# Substitutions in a minibinder against EspC

The target is the excreted virulence factor EspC (type VII ESX diderm) from Actinomycetes.

Target sequence: MKTPGRIASQAGDLIREFNHETITSGTDWRFPPHAYAAIGSLAYLVRMLPQAIEQTLLPVQRTHKDGRVAVDGGGDPEAAVAELRKAAAQAVVLANRLSAAVDRMHSAVSPMGLDTRGLPEFED

Starting binder sequence: SAIEKIERELRKLKMSPQSERDRGRILGYLALLRKYGKRLSSEMIRILFSIVLAYLEAILVDGKVDPRIIEKLQRMAEAPKRAAQ

The two are predicted to dock like this:
Amino acid sequence: MKTPGRIASQAGDLIREFNHETITSGTDWRFPPHAYAAIGSLAYLVRMLPQAIEQTLLPVQRTHKDGRVAVDGGGDPEAAVAELRKAAAQAVVLANRLSAAVDRMHSAVSPMGLDTRGLPEFED
Amino acid sequence: SAIEKIERELRKLKMSPQSERDRGRILGYLALLRKYGKRLSSEMIRILFSIVLAYLEAILVDGKVDPRIIEKLQRMAEAPKRAAQ
């Protein structure tokens, strides 16, 4: 069984593979409709990020509710949890903004295609 | 032809307005393959099939596309000159 941390790492590995596979042109990665499909998939991925970010806090919040958070060096558990919550709130805001921007990319590329006018292969 | 059969099957599907626009684009590219296929290079035929498949990926979420259509198009892209007749 994979742990949640390993599942998250595998998602990163898949994006690294996508980045590698899209460096160069090929029959599957050359024209706007190819980008349209991939951008739609990225939009789906990014829309899932706010929930993922929020849920990473759950073990910490549950432990804190029980009074059992320990911080190295005798640090203050309340301050440490507050800092995590602040960072997570900012991360959710940024993820929502990213999601909106990728949605705009998807909308912008949606009407684009290959213009065949003037190409000898497409002339009568 | 195999392209005409795919065109007829796609026209039968009921789908969301966004997917209908993607279907229209698919039908447009299939029409290019039907009209110009004998003149197109193998590479251009593969590219046009890859564009059709990219749009089909975008409409799979509606659940209306028979996976056999996707498999047929993938096989056609592997033998592009034969498929474009």

All structures and outcomes described here are computed predictions, and none rests on a measurement.

## Helix 3 and the contacts around target Phe122

The first candidate carries p.Tyr55Lys in binder helix 3, where the tyrosine lies against target Pro33 and Tyr36. It ranks worse than the starting design, which remains the parent. The complex cannot be modelled reliably, but lysine is plausibly a poor substitute for a ring resting on other rings.

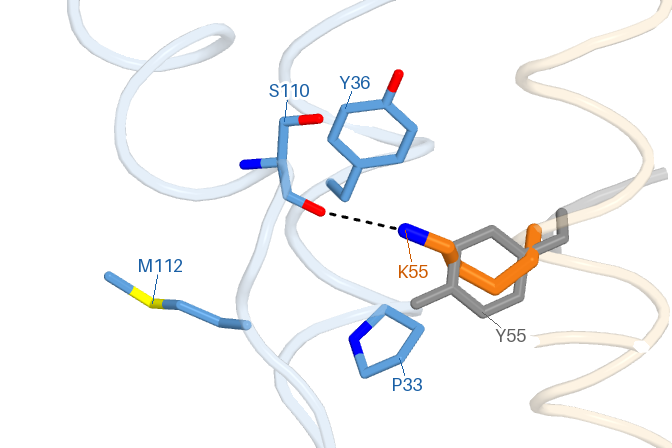
Binder p.Tyr55Lys near target Pro33, Tyr36, Ser110 and Met112, with the old side chain gray, the new one orange and target residues blue. The close-ups each come from a single predicted structure, whose polar contacts are dashed; the text counts only contacts that most of the models share.

Next, p.Leu32Lys in helix 2 is paired with p.Ala58Met in helix 3; the original residues touch target Phe122 and Tyr36, respectively. Predicted binding is essentially unchanged, and neither substitution is kept. Lys32 stays against target Phe122 and hydrogen-bonds to Thr116, while Met58 extends to target Ala37 and Gly40. Binder Ile47 leaves target Thr27, and the added contacts bring no net gain.

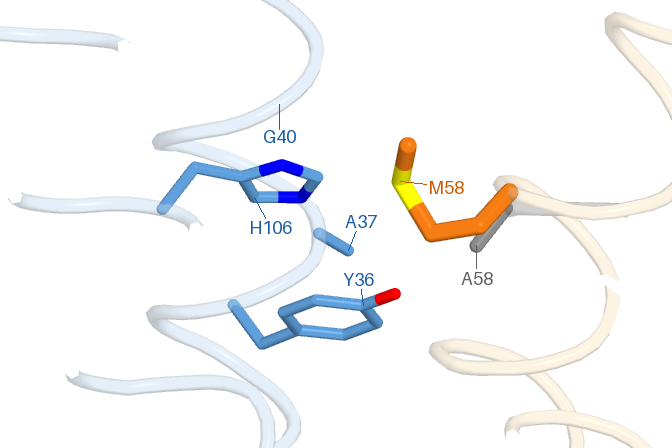
Binder p.Ala58Met beside target Tyr36, Ala37, Gly40 and His106.

The pair p.Tyr36Arg and p.Leu40Met faces the target's C-terminal loop. Binder Tyr36 lies on target Phe122 and Glu123 and hydrogen-bonds to Asp124 and the Phe122 backbone; Leu40, in a binder loop, touches target Glu121 and Phe122. This candidate is a poorer predicted binder. No dependable pose emerges, so the loss cannot be assigned to either substitution.

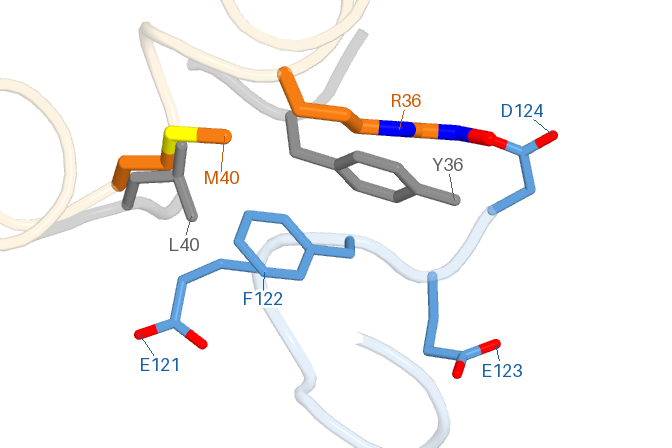
Binder p.Tyr36Arg and p.Leu40Met with target Glu121 to Asp124.

In helix 3, p.Ile51Phe enlarges a residue that rests on target Phe31 and Pro33. The candidate ranks about level with the parent and is not retained. The ring additionally reaches target His34 and Leu114, and binder Met44 also meets that leucine. These gains may be offset as binder Tyr29 loses its hydrogen bond to target Leu114 and binder Ile47 leaves target Thr27 and Arg30.

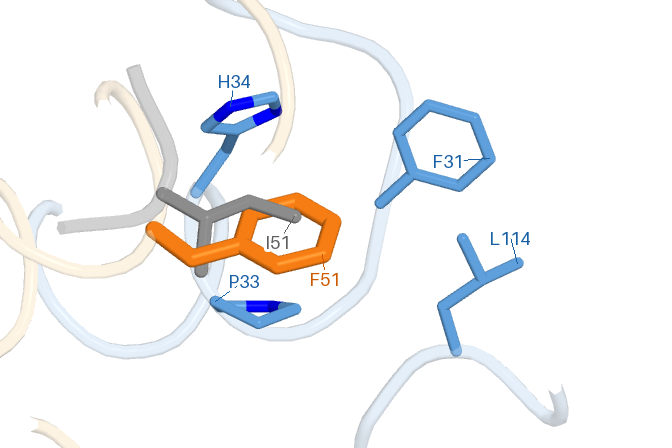
Binder p.Ile51Phe among target Phe31, Pro33, His34 and Leu114.

Another candidate combines p.Leu40Phe, against target Glu121 and Phe122, with p.Ala58Glu, against target Tyr36. Together they are predicted to impair binding. The binder's placement is uncertain; either extra bulk in the loop or a charge at a packing site could be responsible.

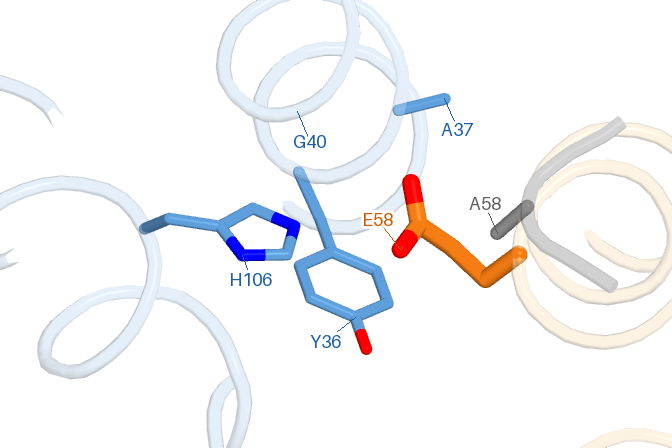
Binder p.Ala58Glu near target Tyr36, Ala37, Gly40 and His106.

The substitutions p.Leu32Lys and p.Ile51Phe are then combined, replacing the leucine on target Phe122 and the isoleucine on target Phe31 and Pro33. This candidate ranks far higher and becomes the parent. Lys32 hydrogen-bonds to target Thr116 while still touching Phe122, and Phe51 spans target Phe31, Pro33, His34 and Leu114. Binder Tyr29 and Ile47 lose the same contacts as with Phe51 alone, but binder Val61 now meets target Tyr44 and binder Lys81 forms a salt bridge with target Asp28. Since neither substitution gives a gain in its earlier setting, the benefit appears to depend on the combination, perhaps through a shift in how the binder sits.

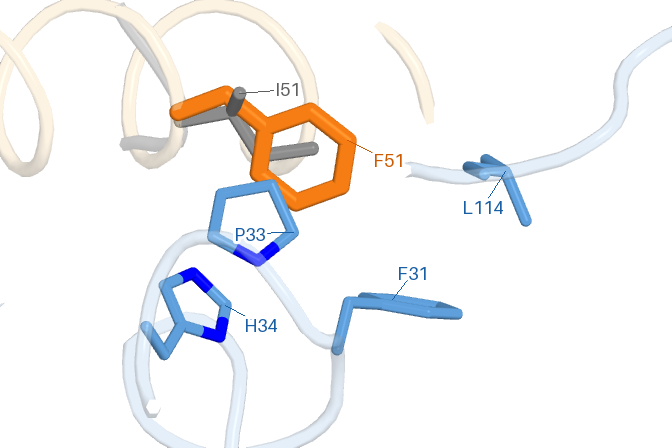
Binder p.Ile51Phe with target Phe31, Pro33, His34 and Leu114.

## Around target Thr27, Tyr36 and the C-terminal loop

In helix 3, p.Arg46Leu replaces an arginine that only grazes target Thr27. The substitution is expected to reduce affinity greatly. Leucine does settle against that threonine, so the contacts do not explain the result.

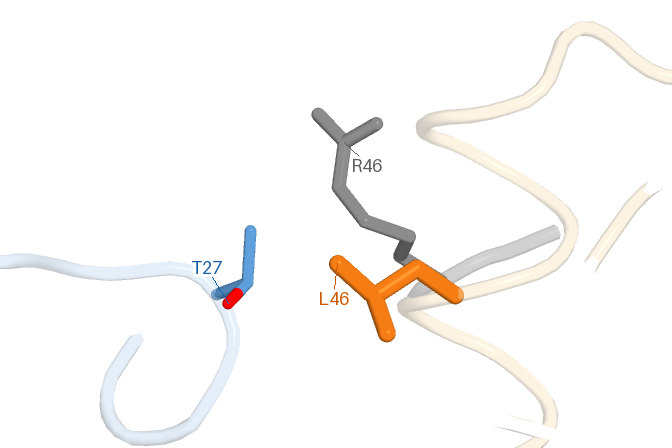
Binder p.Arg46Leu next to target Thr27.

Both p.Asp22Glu and p.Arg39Lys preserve charge in helix 2. Asp22 touches and hydrogen-bonds to target Tyr36, and Arg39 bonds to the backbone of target Pro120 and Glu123. The result is a much poorer predicted binder. Glu22 keeps the aspartate's contacts, but Lys39 loses target Pro120, and binder Ala54, Ala58 and Val61 part from target His34, Tyr36 and Tyr44. The longer acid may displace helix 3, or lysine may lack arginine's hydrogen-bonding span.

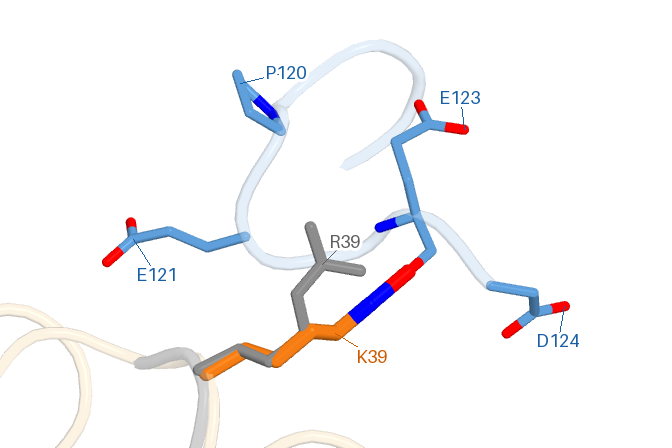
Binder p.Arg39Lys beside target Pro120, Glu121, Glu123 and Asp124.

On its own, p.Ala58Met lengthens a side chain that touches only target Tyr36. It is predicted to improve binding and joins Lys32 and Phe51 in the parent. Methionine also covers target Ala37 and Gly40, and binder Tyr29 regains its bond to target Leu114, although binder Ser50 and Ala54 no longer pack against target His34. The small target residues probably leave room for a flexible nonpolar chain. The benefit seems to depend on context, given the neutral result with Lys32 when position 51 is isoleucine.

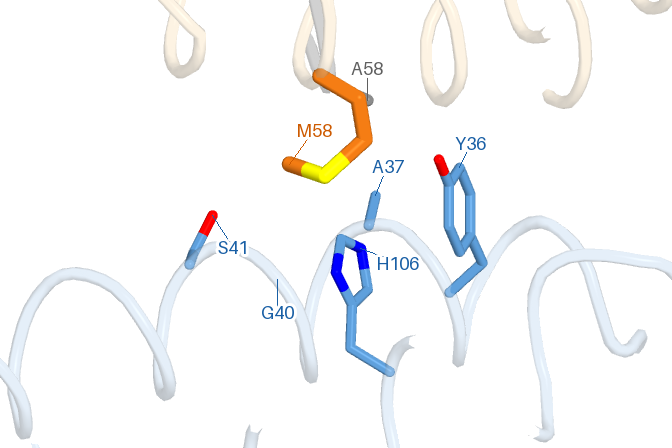
Binder p.Ala58Met with target Tyr36, Ala37, Gly40, Ser41 and His106.

With p.Lys32Tyr, a ring replaces the lysine that bonds to target Thr116 and lies along Phe122. The candidate ranks far lower. It yields no trustworthy pose; a rigid ring may not fit where both leucine and lysine can.

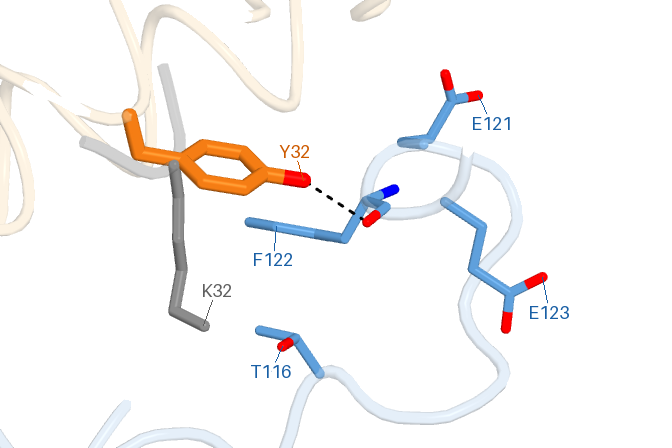
Binder p.Lys32Tyr near target Thr116, Glu121, Phe122 and Glu123.

The helix 3 substitution p.Ser50Leu changes a serine that hydrogen-bonds to target His34 and the Thr27 backbone. A large drop in affinity is expected. Leucine sits against target Thr27 and Asp28, and binder Arg46 gains a bond to that threonine, but the serine's bonds and the binder Lys81 salt bridge disappear. Nonpolar packing seems a poor exchange at this polar site.

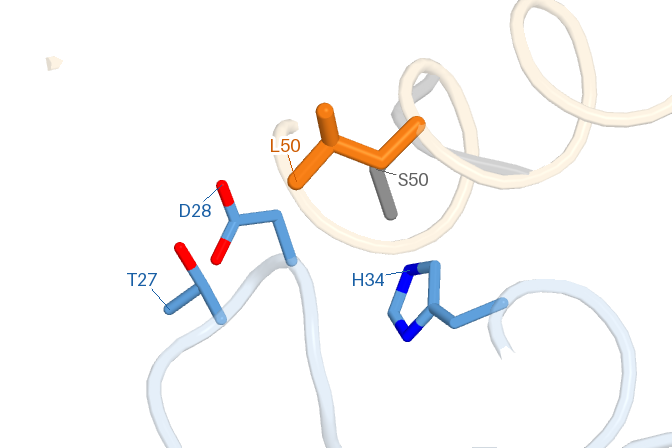
Binder p.Ser50Leu among target Thr27, Asp28 and His34.

The next candidate joins p.Tyr29Ile to p.Phe51Tyr. Tyr29, in helix 2, bonds to the backbone of target Leu114, while Phe51 contacts target Phe31, Pro33, His34 and Leu114. The pair ranks far worse. No reliable complex is obtained. Burying a new hydroxyl or removing the ring at position 29 could be costly; the lost hydrogen bond alone is a less likely cause, since the previous parent also lacks it.

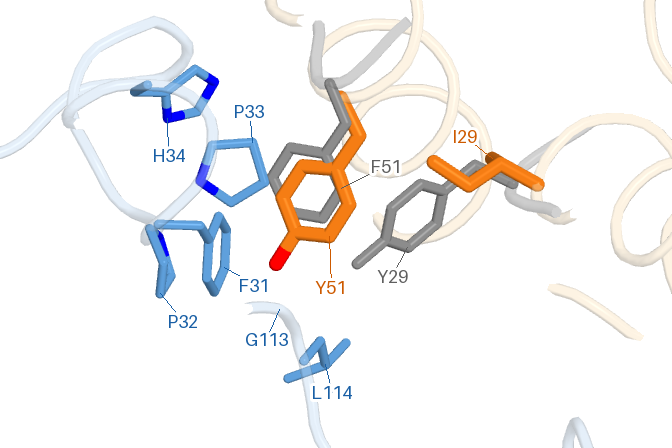
Binder p.Phe51Tyr and p.Tyr29Ile with target Phe31 to His34, Gly113 and Leu114.

## Helix 2, the adjoining loop and the interface rim

The substitutions p.Tyr36Val and p.Ser41His both face the target's acidic tail. Binder Tyr36 bonds to target Asp124 and the Phe122 backbone, and binder Ser41 holds target Glu121 through its backbone and side chain. They are predicted to impair binding severely. Valine keeps only the packing against target Phe122, histidine finds no lasting partner, and binder Tyr29 and Lys32 lose their hydrogen bonds. The tail is probably held more loosely, though the two effects cannot be separated.

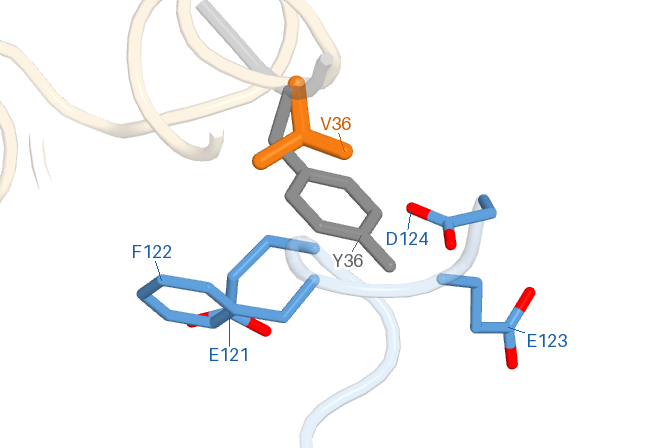
Binder p.Tyr36Val beside target Glu121 to Asp124.

In p.Asp22Phe, an aromatic residue replaces the aspartate that touches and hydrogen-bonds to target Tyr36. This is a far poorer predicted binder. Its position on the target is unresolved, but phenylalanine cannot make that bond and may be too large for the site.

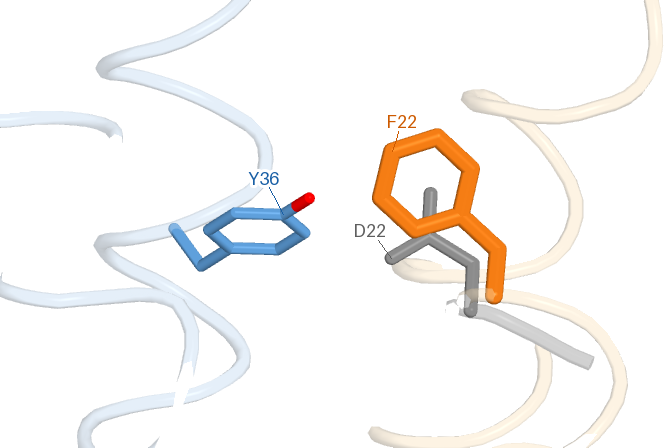
Binder p.Asp22Phe next to target Tyr36.

One helical turn along, p.Arg25Ser shortens a side chain that bonds to the backbone of target Ser110. The candidate ranks much lower. Serine makes no persistent target contact, presumably for lack of reach. Binder Gln18 and Tyr55 gain bonds to target Tyr36 and Met112, respectively, while binder Val61 and Lys81 lose their partners, suggesting a less favorable seating.

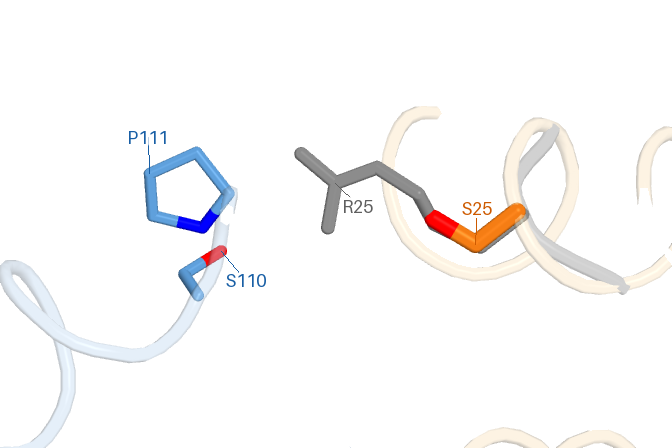
Binder p.Arg25Ser near target Ser110 and Pro111.

The pair p.Leu40Met and p.Met58Phe alters the leucine on target Glu121 and Phe122 and the methionine on target Tyr36, Ala37 and Gly40. It is expected to reduce affinity sharply. The modelled arrangement is too uncertain to interpret. Every candidate that changes Leu40 ranks lower, hinting that its shape matters, but each also carries a second substitution.

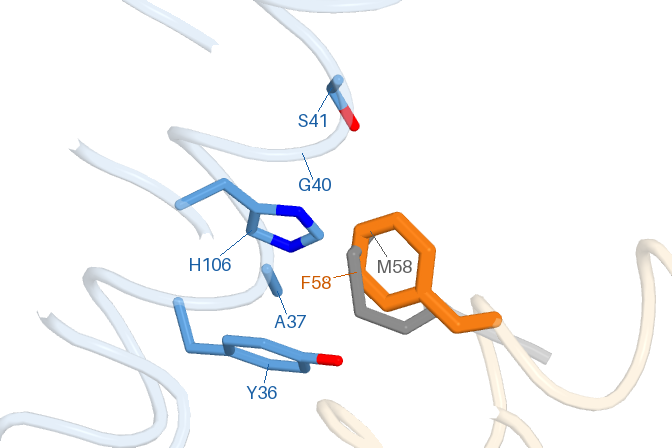
Binder p.Met58Phe with target Tyr36, Ala37, Gly40, Ser41 and His106.

The single substitution p.Tyr36Lys replaces the binder ring that lies on target Phe122 and bonds to its backbone and to Asp124. It ranks far worse than the parent. Lysine forms a salt bridge with target Asp124 but gives up Phe122, while binder Lys35 loses its own bridge and binder Tyr29 and Lys32 lose their hydrogen bonds. Matching the tail's charge apparently cannot replace tyrosine's combined packing and bonding.

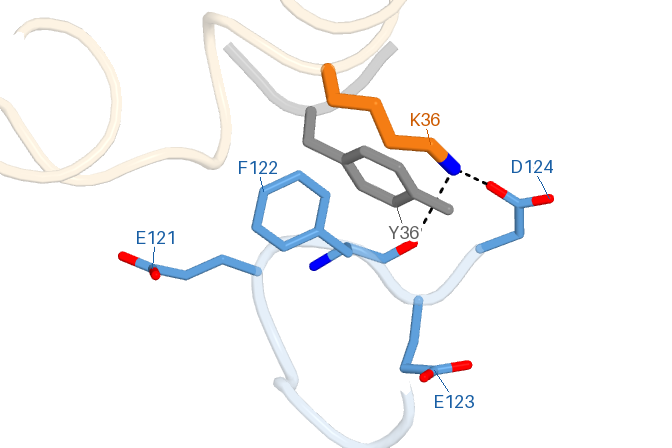
Binder p.Tyr36Lys alongside target Glu121 to Asp124.

In helices 2 and 4, p.Lys35Leu and p.Lys81Arg change lysines that form salt bridges with target Asp124 and Asp28, respectively. The candidate is a poorer predicted binder. Arg81 keeps its bridge and adds a bond to target Thr27, whereas Leu35 has no stable partner and binder Tyr36 loses its bond to target Asp124. Releasing that aspartate is the likelier cause, although neither substitution is tested alone.

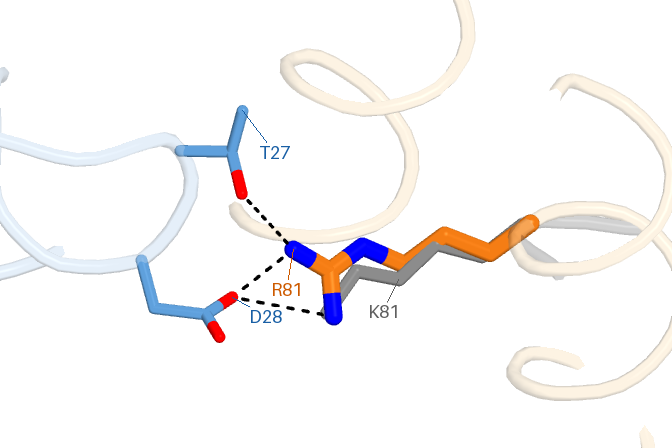
Binder p.Lys81Arg near target Thr27 and Asp28.

## The whole interface

The best design carries p.Leu32Lys, p.Ile51Phe and p.Ala58Met. It ranks far higher than the starting design, and its interface is predicted with confidence.

Final binder sequence: SAIEKIERELRKLKMSPQSERDRGRILGYLAKLRKYGKRLSSEMIRILFSFVLAYLEMILVDGKVDPRIIEKLQRMAEAPKRAAQ

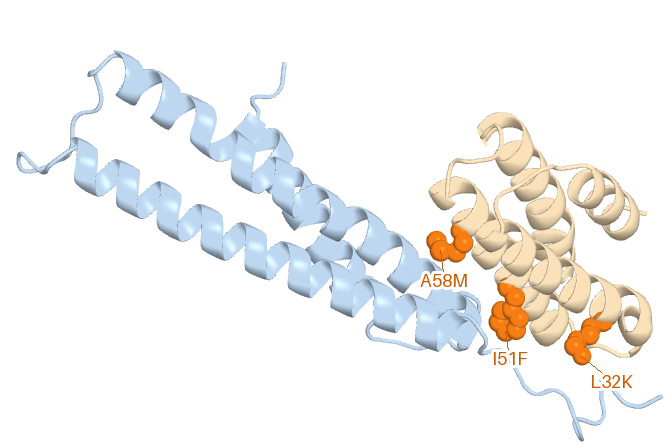
The final complex, with the target pale blue, the binder pale orange and side chains that differ from the start as orange spheres.

The predictions favor a binder that grips the target's C-terminal loop through both packing and polar bonds. Binder Tyr36, Leu40, Met44 and Leu48 surround target Phe122, joined by a lysine at position 32 that also reaches target Thr116. Binder Lys35, Tyr36, Arg39 and Ser41 secure the acidic tail and its backbone.

On helix 3, they favor phenylalanine at position 51, in combination with Lys32, and tyrosine at 55, both against target Pro33. In that setting, a flexible methionine at 58 suits target Tyr36, Ala37 and Gly40. The preferred polar residues are a short aspartate at 22, a long arginine at 25 and a small serine at 50, with binder Lys81 facing target Asp28.

The predictions argue against replacing binder Tyr36 or Tyr55 with lysine, placing rings at 22 or 32, shortening Arg25, or putting leucine at 46 or 50. Changes at 29, 35, 39, 40 and 41 also look unfavorable, as do tyrosine at 51 and glutamate or phenylalanine at 58, although that evidence comes only from paired substitutions.